Researcher: The target is an XRE-family HTH domain transcriptional regulator from Lachnospiraceae: MEYEGWKVGQEIRKLRNQKNMTIEELSFKLGMSTSHINQLELGSRKMSIDLLYKIMGELEADANTVLAIPVKSEKRKGISIDAELEGIPSEKKMYLMGIFSQMIQTFPGELC

The starting antibody's heavy (HC) and light (LC) variable domains, each numbered sequentially, are: VH: EVQLQQPGPVLVKPGASVRMSCKASGYTFTDHGINWVKQSHGKSLEWIGIIAPKNDLTKYNQKFKGKATLTVDTSSSTAYMELNSLTSEDSAVYYCTRIDVTDESYRGLAYWGQGTSVTVSS VL: DVVLTQTPLSLPVNIGDQASISCKSTKSLLYDEEIAELDWYLQKPGQSPQLLIYLVSNRYSGVPDRFSGSGSGTDFTLKISRVEAEDLGVYYCFQSLRGRTFGSGTKLEIK

Structure prediction before any mutation:
């Protein structure tokens, strides 16, 4: 897995905008120059580990998010099922959930 | 067009305070910080501090902590600097200035007010 | 703290001469061997400073191509290939990597 500056920079910018911060405000809080943060967001600079820790704290994000690393988790799988059921009438949703429950209960234990 | 407007010269007495303005126009005031710079007669420029108008965050050069106070009035797009306990060493021209930065580029302190000359005289 | 020392303090020239101004930093202005954060300003008589060069070598909009900046680390140079009357004034370097510091200034003036 390689450091991809343009993806990391996009994620930092996205997180900063979600916090309604300007580049100058983020540079304030990080103790970095405005040009440094601008170049980081454009992907023309890499961040140090020390800067990563500061960014995680100020933008309230974990390292995988800031570094644009894909994450697989049980929460994502559960959210995906709920998302697939979104917009389905309650009657159909209950029916489908019943089928899923039955499939889980009857599924061989060594195949999961 | 980005403009920073500062008042003309002021004469003040030692021990007093002075508050000078920097009225911004031509851009969204809350998107950029306002820096302040001191220029003593015949001497180099000194960075005093910066204020971010969106949330009133300030950062000061250690030399000017306790001497300068930076504030903003967002409704009038105006930044202010107050200098207290004035001495002859505070006689200088004071500039406000703003960085030219966008998502596409950083270009430095491109926008400057015309400066306010402060003379501290008995 | 970073100190920027400029040489010479005064540079007398004739119109049409080449001029060269040095700025030396007490600490490296490179972060992780990347672009140095040093800018150049001109203050003409009776005027506010104006941005000439940002990030060592990039000319600001409207700055003539007779101005060029170079350097790395701790040593930086501003060159004017052919001095014109409108170039007269005081030149300052500026760093923003560690705090914000202006250089001592170099006055470009007619011989």
């Amino acid at each position: 897995m390689e450091y991809e500056g343009w993806k990391v920079g996009q994620e930092i910018r996205k997180l900063r905008n979600q916090k309604n911060m300007t580049i100058e405000e983020l540079s304030f809080k990080l103790g970095m120059s405005t040009s440094h943060i601008n170049q980081l967001e454009l992907g023309s600079r890499k961040m140090s580990i020390d800067l990563l820790y500061k960014i995680m704290g100020e933008l309230e994000a974990d390292a995988n998010t800031v570094l644009a690393i894909p994450v697989k988790s049980e929460k994502r799988k559960g959210i995906s099922i709920d998302a697939e059921l979104e917009g389905i009438p309650s009657e159909k949703k209950m029916y489908l959930m019943g089928i899923f429950s039955q499939m889980i209960q009857t599924f061989p234990g060594e195949l999961c | 067009e980005v403009q920073l407007q500062q008042p003309g010269p002021v004469l003040v007495k030692p021990g007093a305070s002075v508050r000078m303005s920097c009225k911004a126009s031509g851009y969204t005031f809350t998107d950029h910080g306002i820096n302040w710079v001191k220029q003593s007669h015949g001497k180099s420029l000194e960075w005093i501090g910066i204020i971010a108008p969106k949330n009133d965050l300030t950062k000061y050069n250690q030399k000017f902590k306790g001497k300068a106070t930076l504030t903003v009035d967002t409704s009038s797009s105006t930044a202010y600097m107050e200098l207290n306990s004035l001495t002859s060493e505070d006689s200088a021209v004071y500039y406000c200035t703003r960085i030219d930065v966008t998502d596409e580029s950083y270009r430095g302190l491109a926008y400057w007010g015309q400066g306010t000359s402060v003379t501290v005289s008995s | 703290d970073v100190v920027l020392t400029q040489t010479p303090l005064s540079l007398p020239v004739n119109i049409g001469d080449q001029a060269s101004i040095s700025c030396k930093s007490t600490k490296s202005l490179l972060y992780d061997e990347e672009i140095a954060e040093l800018d150049w300003y001109l203050q003409k008589p009776g005027q506010s400073p104006q941005l000439l060069i940002y990030l060592v070598s990039n000319r600001y909009s409207g700055v003539p191509d007779r101005f060029s900046g170079s350097g790395s680390g701790t040593d930086f140079t501003l060159k004017i290939s052919r001095v014109e009357a409108e170039d007269l004034g005081v030149y300052y370097c500026f760093q923003s990597l560690r705090g914000r510091t202006f250089g001592s200034g170099t006055k470009l003036e007619i011989k």

Modeller: Every structure and outcome here is a computed prediction, untested by experiment.

Researcher: What happens with HC D103L and LC Y31R?

Modeller: HC D103 contacts target R13 and salt-bridges R16; LC Y31 touches target M32, H36 and S48. Computed binding goes down sharply, with no reliable pose. Losing the salt bridge or aromatic packing could be responsible.

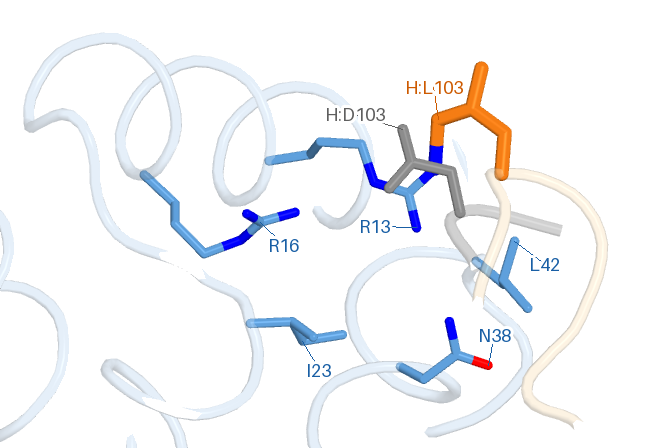
HC D103L, old side chain gray and new orange, with target residues including R13 and R16 in blue. These views use one predicted model apiece and draw its polar contacts as dashes; the discussion ignores those that don't recur across predictions.

Researcher: And HC N55H, where asparagine hydrogen-bonds to target E25?

Modeller: Computed binding goes up greatly. Histidine keeps that bond and adds packing and a backbone hydrogen bond with E25, so its ring probably fits the glutamate better. This variant becomes the template for further replacements.

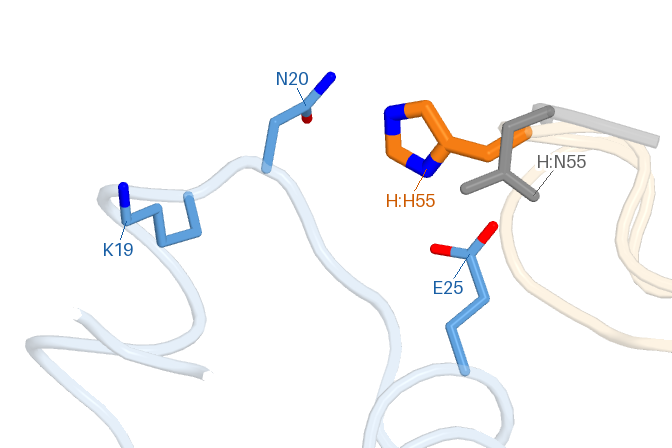
HC N55H with target K19, N20 and E25.

Researcher: What about HC E104D, which grazes target L42?

Modeller: It is predicted to be harmless, without benefit. The shorter acid also just brushes L42, suggesting a peripheral position. The template stays.

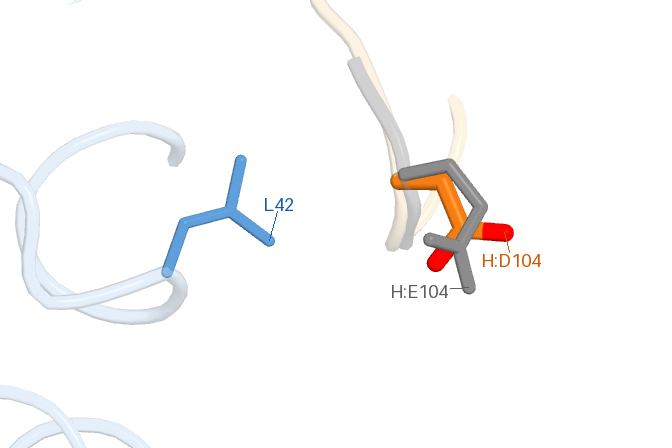
HC E104D with target L42.

Researcher: HC D31N with LC E33H?

Modeller: HC D31 skims target T22 and E24, while LC E33 has no lasting contact. Computed binding holds level, and the template stands. The new residues are equally uninvolved, so neither charge seems important.

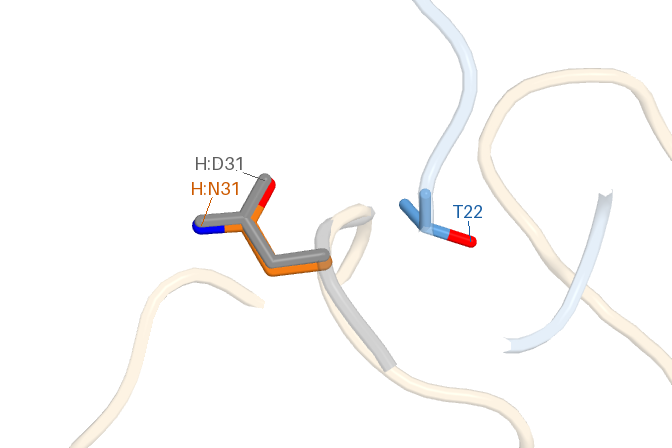
HC D31N with target T22.

Researcher: How do HC H32F and LC L55G fare?

Modeller: HC H32 lightly touches target E24, as LC L55 does target S35 and Q39. The pair is predicted to be very harmful, leaving no dependable pose. Such faint contacts don't explain the loss.

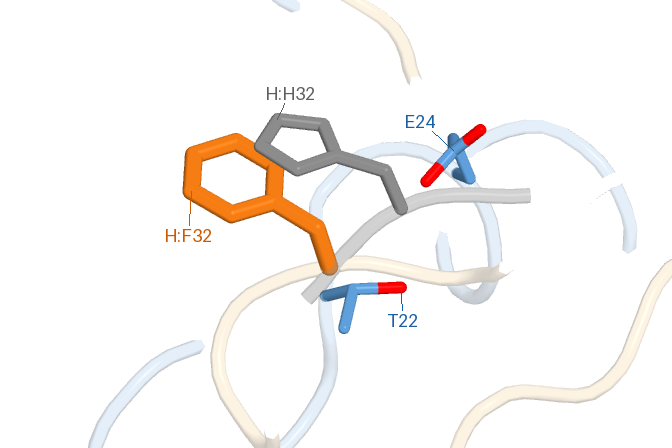
HC H32F with target T22 and E24.

Researcher: HC L57K plus HC S105G?

Modeller: HC L57 rests against target E25 and F28; HC S105 grazes target N38 and L42. Computed binding goes down. Glycine remains marginal, while lysine keeps F28 but loses E25 despite their opposite charges. Leucine may fit better, or glycine may loosen the loop.

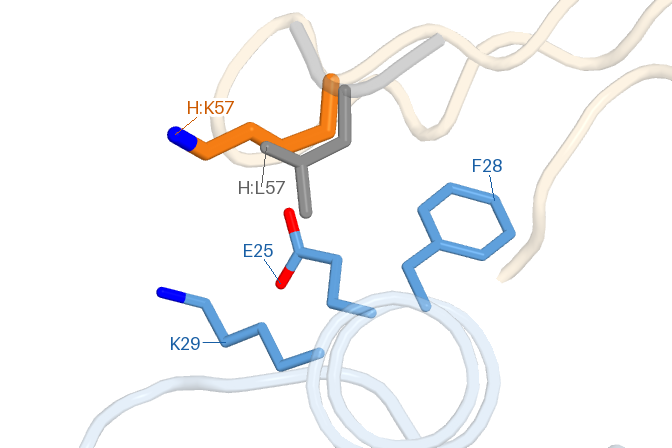
HC L57K with target E25, F28 and K29.

Researcher: What of HC G33N and HC I99H?

Modeller: HC G33 makes a backbone hydrogen bond to target E24, and HC I99 brushes target E24 and T34. This variant is predicted to be harmful. Asparagine lies against E24 and histidine hydrogen-bonds to it, but the backbone bond disappears, as does one between HC Y106 and target N38. Crowding may shift the loops.

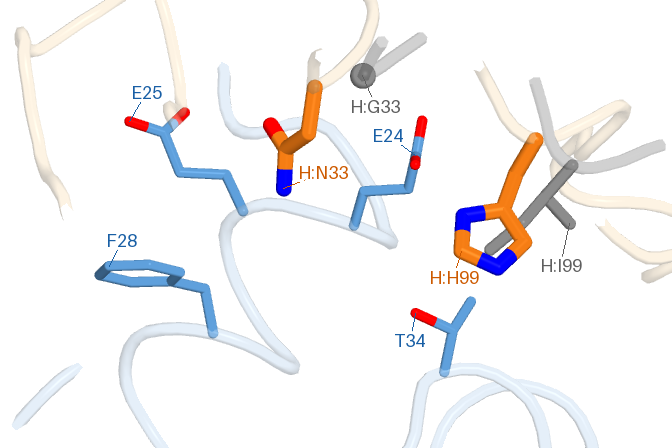
HC G33N and I99H with target E24, E25, F28 and T34.

Researcher: HC K54E with LC E33I?

Modeller: HC K54 lies against target N20 and T22; LC E33 has no regular partner. Computed binding goes down steeply, and the pose is uncertain. A new acid near target E25 plausibly causes repulsion, though that replacement isn't isolated.

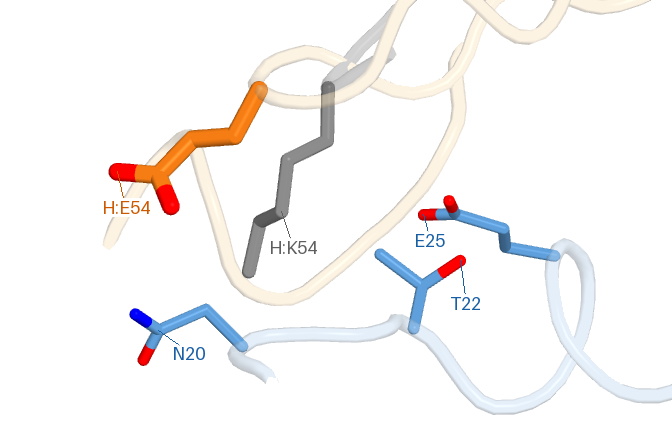
HC K54E with target N20, T22 and E25.

Researcher: And HC T102V with HC S105T?

Modeller: HC T102 has a backbone hydrogen bond to target N38, while HC S105 skims target N38 and L42. These replacements are predicted to be very harmful. No trustworthy pose emerges to explain why, but the loop's shape may depend on these small polar residues.

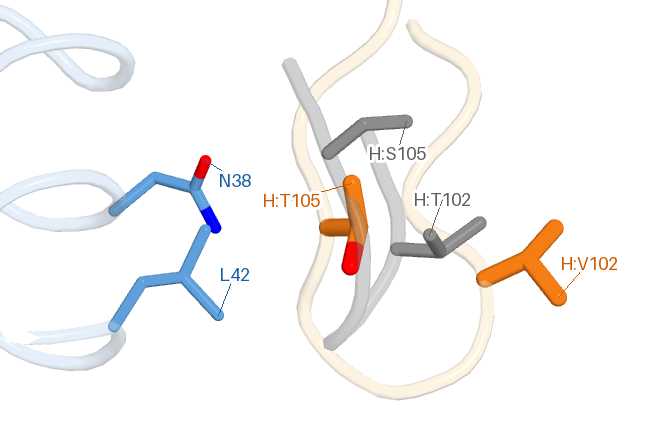
HC T102V and S105T with target N38 and L42.

Researcher: What do HC D103S and HC Y106F do?

Modeller: HC D103 engages target R13; HC Y106 covers target T34, S35 and N38. Computed binding goes down. Serine keeps the backbone bond to R13 but loses the packing, while phenylalanine keeps its packing but loses the backbone bond with N38. Either loss could matter, as could removing an acid beside arginines.

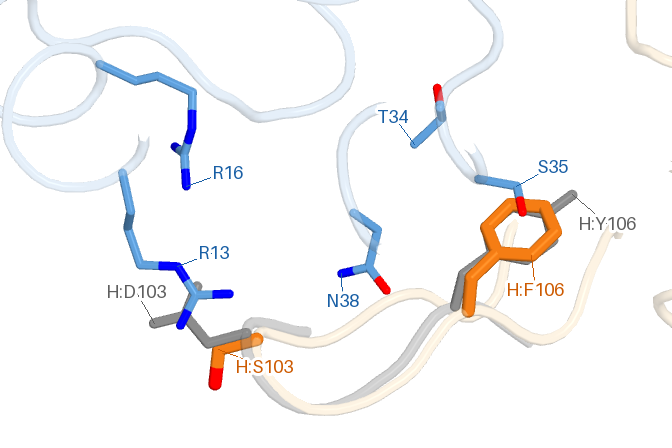
HC D103S and Y106F with target R13, R16, T34, S35 and N38.

Researcher: HC L57T and HC Y106K, then?

Modeller: The leucine contacts target E25 and F28, the tyrosine target T34, S35 and N38. Computed binding goes down heavily, without a credible pose. Short threonine and flexible lysine probably cannot supply the same packing surfaces.

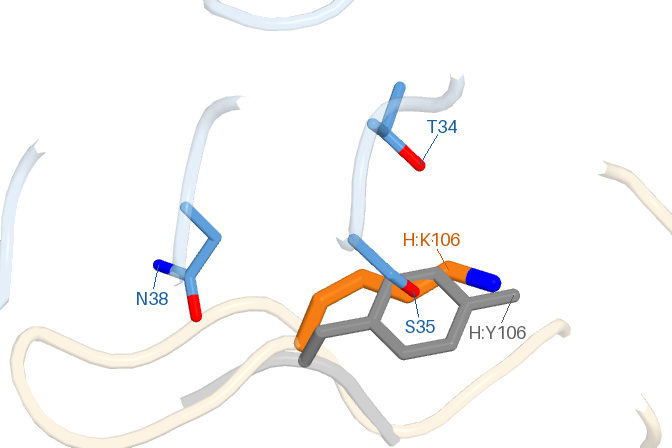
HC Y106K with target T34, S35 and N38.

Researcher: How about HC H55N with LC E33F?

Modeller: HC H55 packs and hydrogen-bonds with target E25; LC E33 lacks a steady contact. The variant is predicted to be very harmful. Asparagine retains only a hydrogen bond to E25, and phenylalanine finds no partner. Given the earlier gain from HC N55H alone, reversing it is the likely cause.

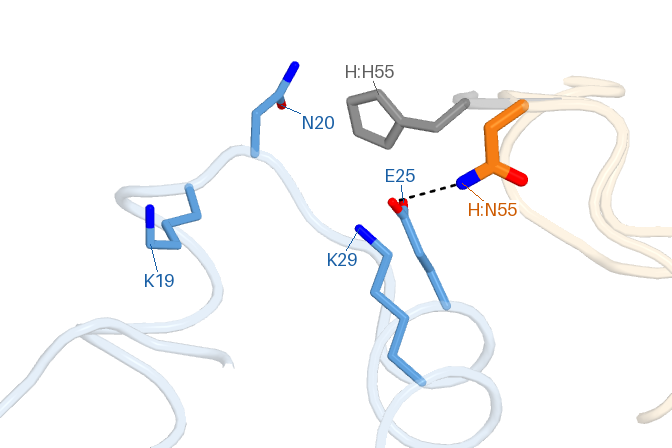
HC H55N with target K19, N20, E25 and K29.

Researcher: HC T58I plus HC I99L?

Modeller: HC T58 has no persistent contact, and HC I99 only brushes target E24 and T34. Computed binding goes up, making this the template. Leucine now sits against both, while the new isoleucine grazes target F28. Leucine's different branching may improve the fit, though either replacement could contribute.

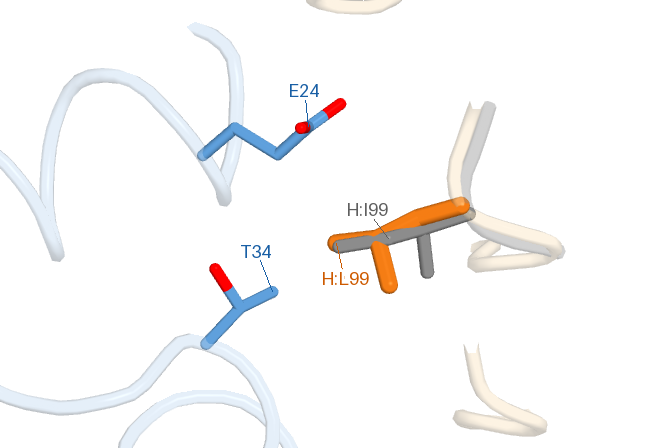
HC I99L with target E24 and T34.

Researcher: What follows from HC V101L and LC Y31F?

Modeller: HC V101 rests on target I23 and E24; LC Y31 contacts target M32, H36 and R45. The pair is predicted to be harmful. Phenylalanine preserves those contacts, but leucine loses I23, and HC T102 loses its bond to target N38. That suggests, without proving, that the larger leucine displaces the loop.

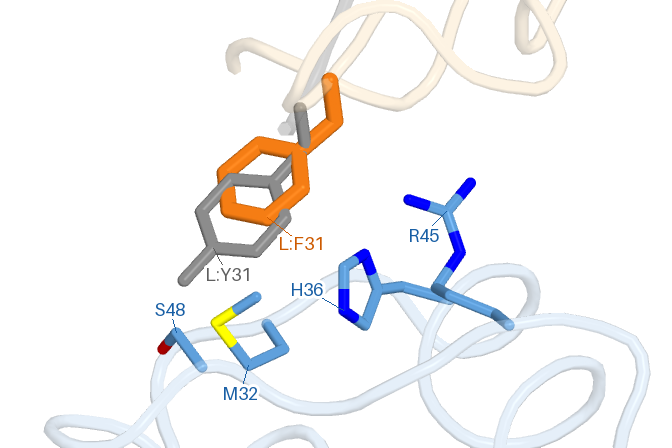
LC Y31F with target M32, H36, R45 and S48.

Researcher: HC A52L with LC E34D?

Modeller: HC A52 just reaches target E25, and LC E34 skims target S44 and R45. Together they are predicted to be helpful, and both enter the template. Leucine nestles against target E24, E25 and F28, while aspartate makes no lasting contact. Filling spare room with leucine is the likelier explanation, although the effects aren't separated.

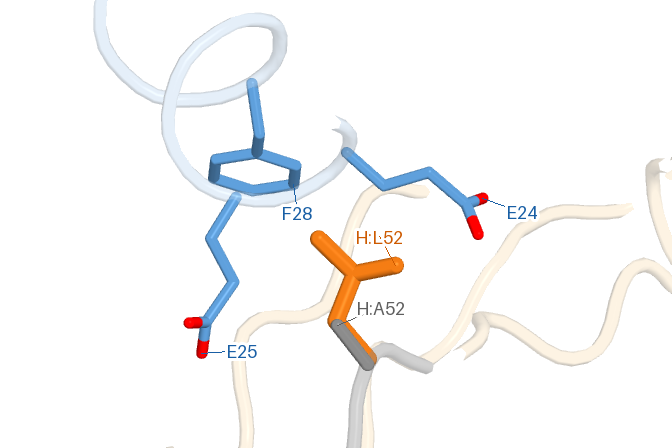
HC A52L with target E24, E25 and F28.

Researcher: And LC Y31L?

Modeller: The tyrosine lies against target M32 and H36, with a backbone hydrogen bond to target R45. Computed binding is about unchanged, so the template keeps tyrosine. Leucine retains H36 and the bond, trading M32 for packing against R45; an aromatic ring seems dispensable here.

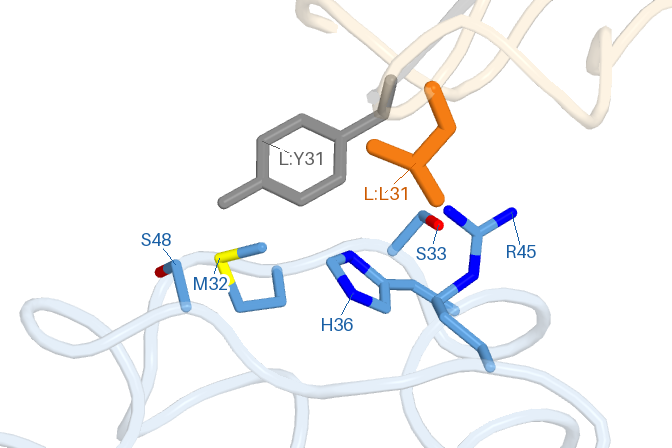
LC Y31L with target M32, H36 and R45.

Researcher: Which design is best overall?

Modeller: The one carrying HC A52L, N55H, T58I and I99L with LC E34D. Its computed binding is far above the start, and its interface is confidently predicted.

Its sequence is: VH: EVQLQQPGPVLVKPGASVRMSCKASGYTFTDHGINWVKQSHGKSLEWIGIILPKHDLIKYNQKFKGKATLTVDTSSSTAYMELNSLTSEDSAVYYCTRLDVTDESYRGLAYWGQGTSVTVSS VL: DVVLTQTPLSLPVNIGDQASISCKSTKSLLYDEDIAELDWYLQKPGQSPQLLIYLVSNRYSGVPDRFSGSGSGTDFTLKISRVEAEDLGVYYCFQSLRGRTFGSGTKLEIK

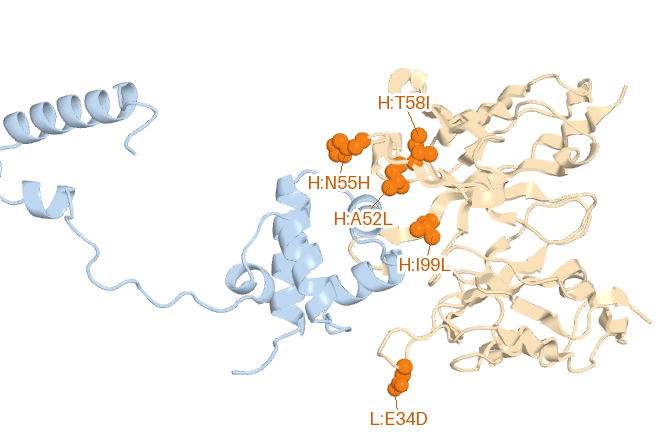
The final complex, target pale blue and binder pale orange, with side chains that differ from the start as orange spheres.

Researcher: What does this target want from a binder?

Modeller: The predictions favor close packing around target E24, E25 and F28. Histidine at HC 55, which both packs and hydrogen-bonds, has the clearest support. Paired replacements also point to leucines at HC 52, 57 and 99, glycine at HC 33 for its backbone bond, and lysine at HC 54 beside target N20.

In the third HC loop, they favor compact V101 against target I23, T102 and Y106 at target N38, and acidic D103 facing target R13 and R16. LC 31 meets target H36 and accepts tyrosine or leucine.

The modelled losses argue against asparagine at HC 55, an acid at HC 54, extra bulk at HC 33 or 101, and positive charges replacing the packing residues at HC 57, HC 106 or LC 31. Even lightly touching HC H32 and LC L55 seem worth keeping. Most of these warnings come from pairs, so individual blame remains uncertain.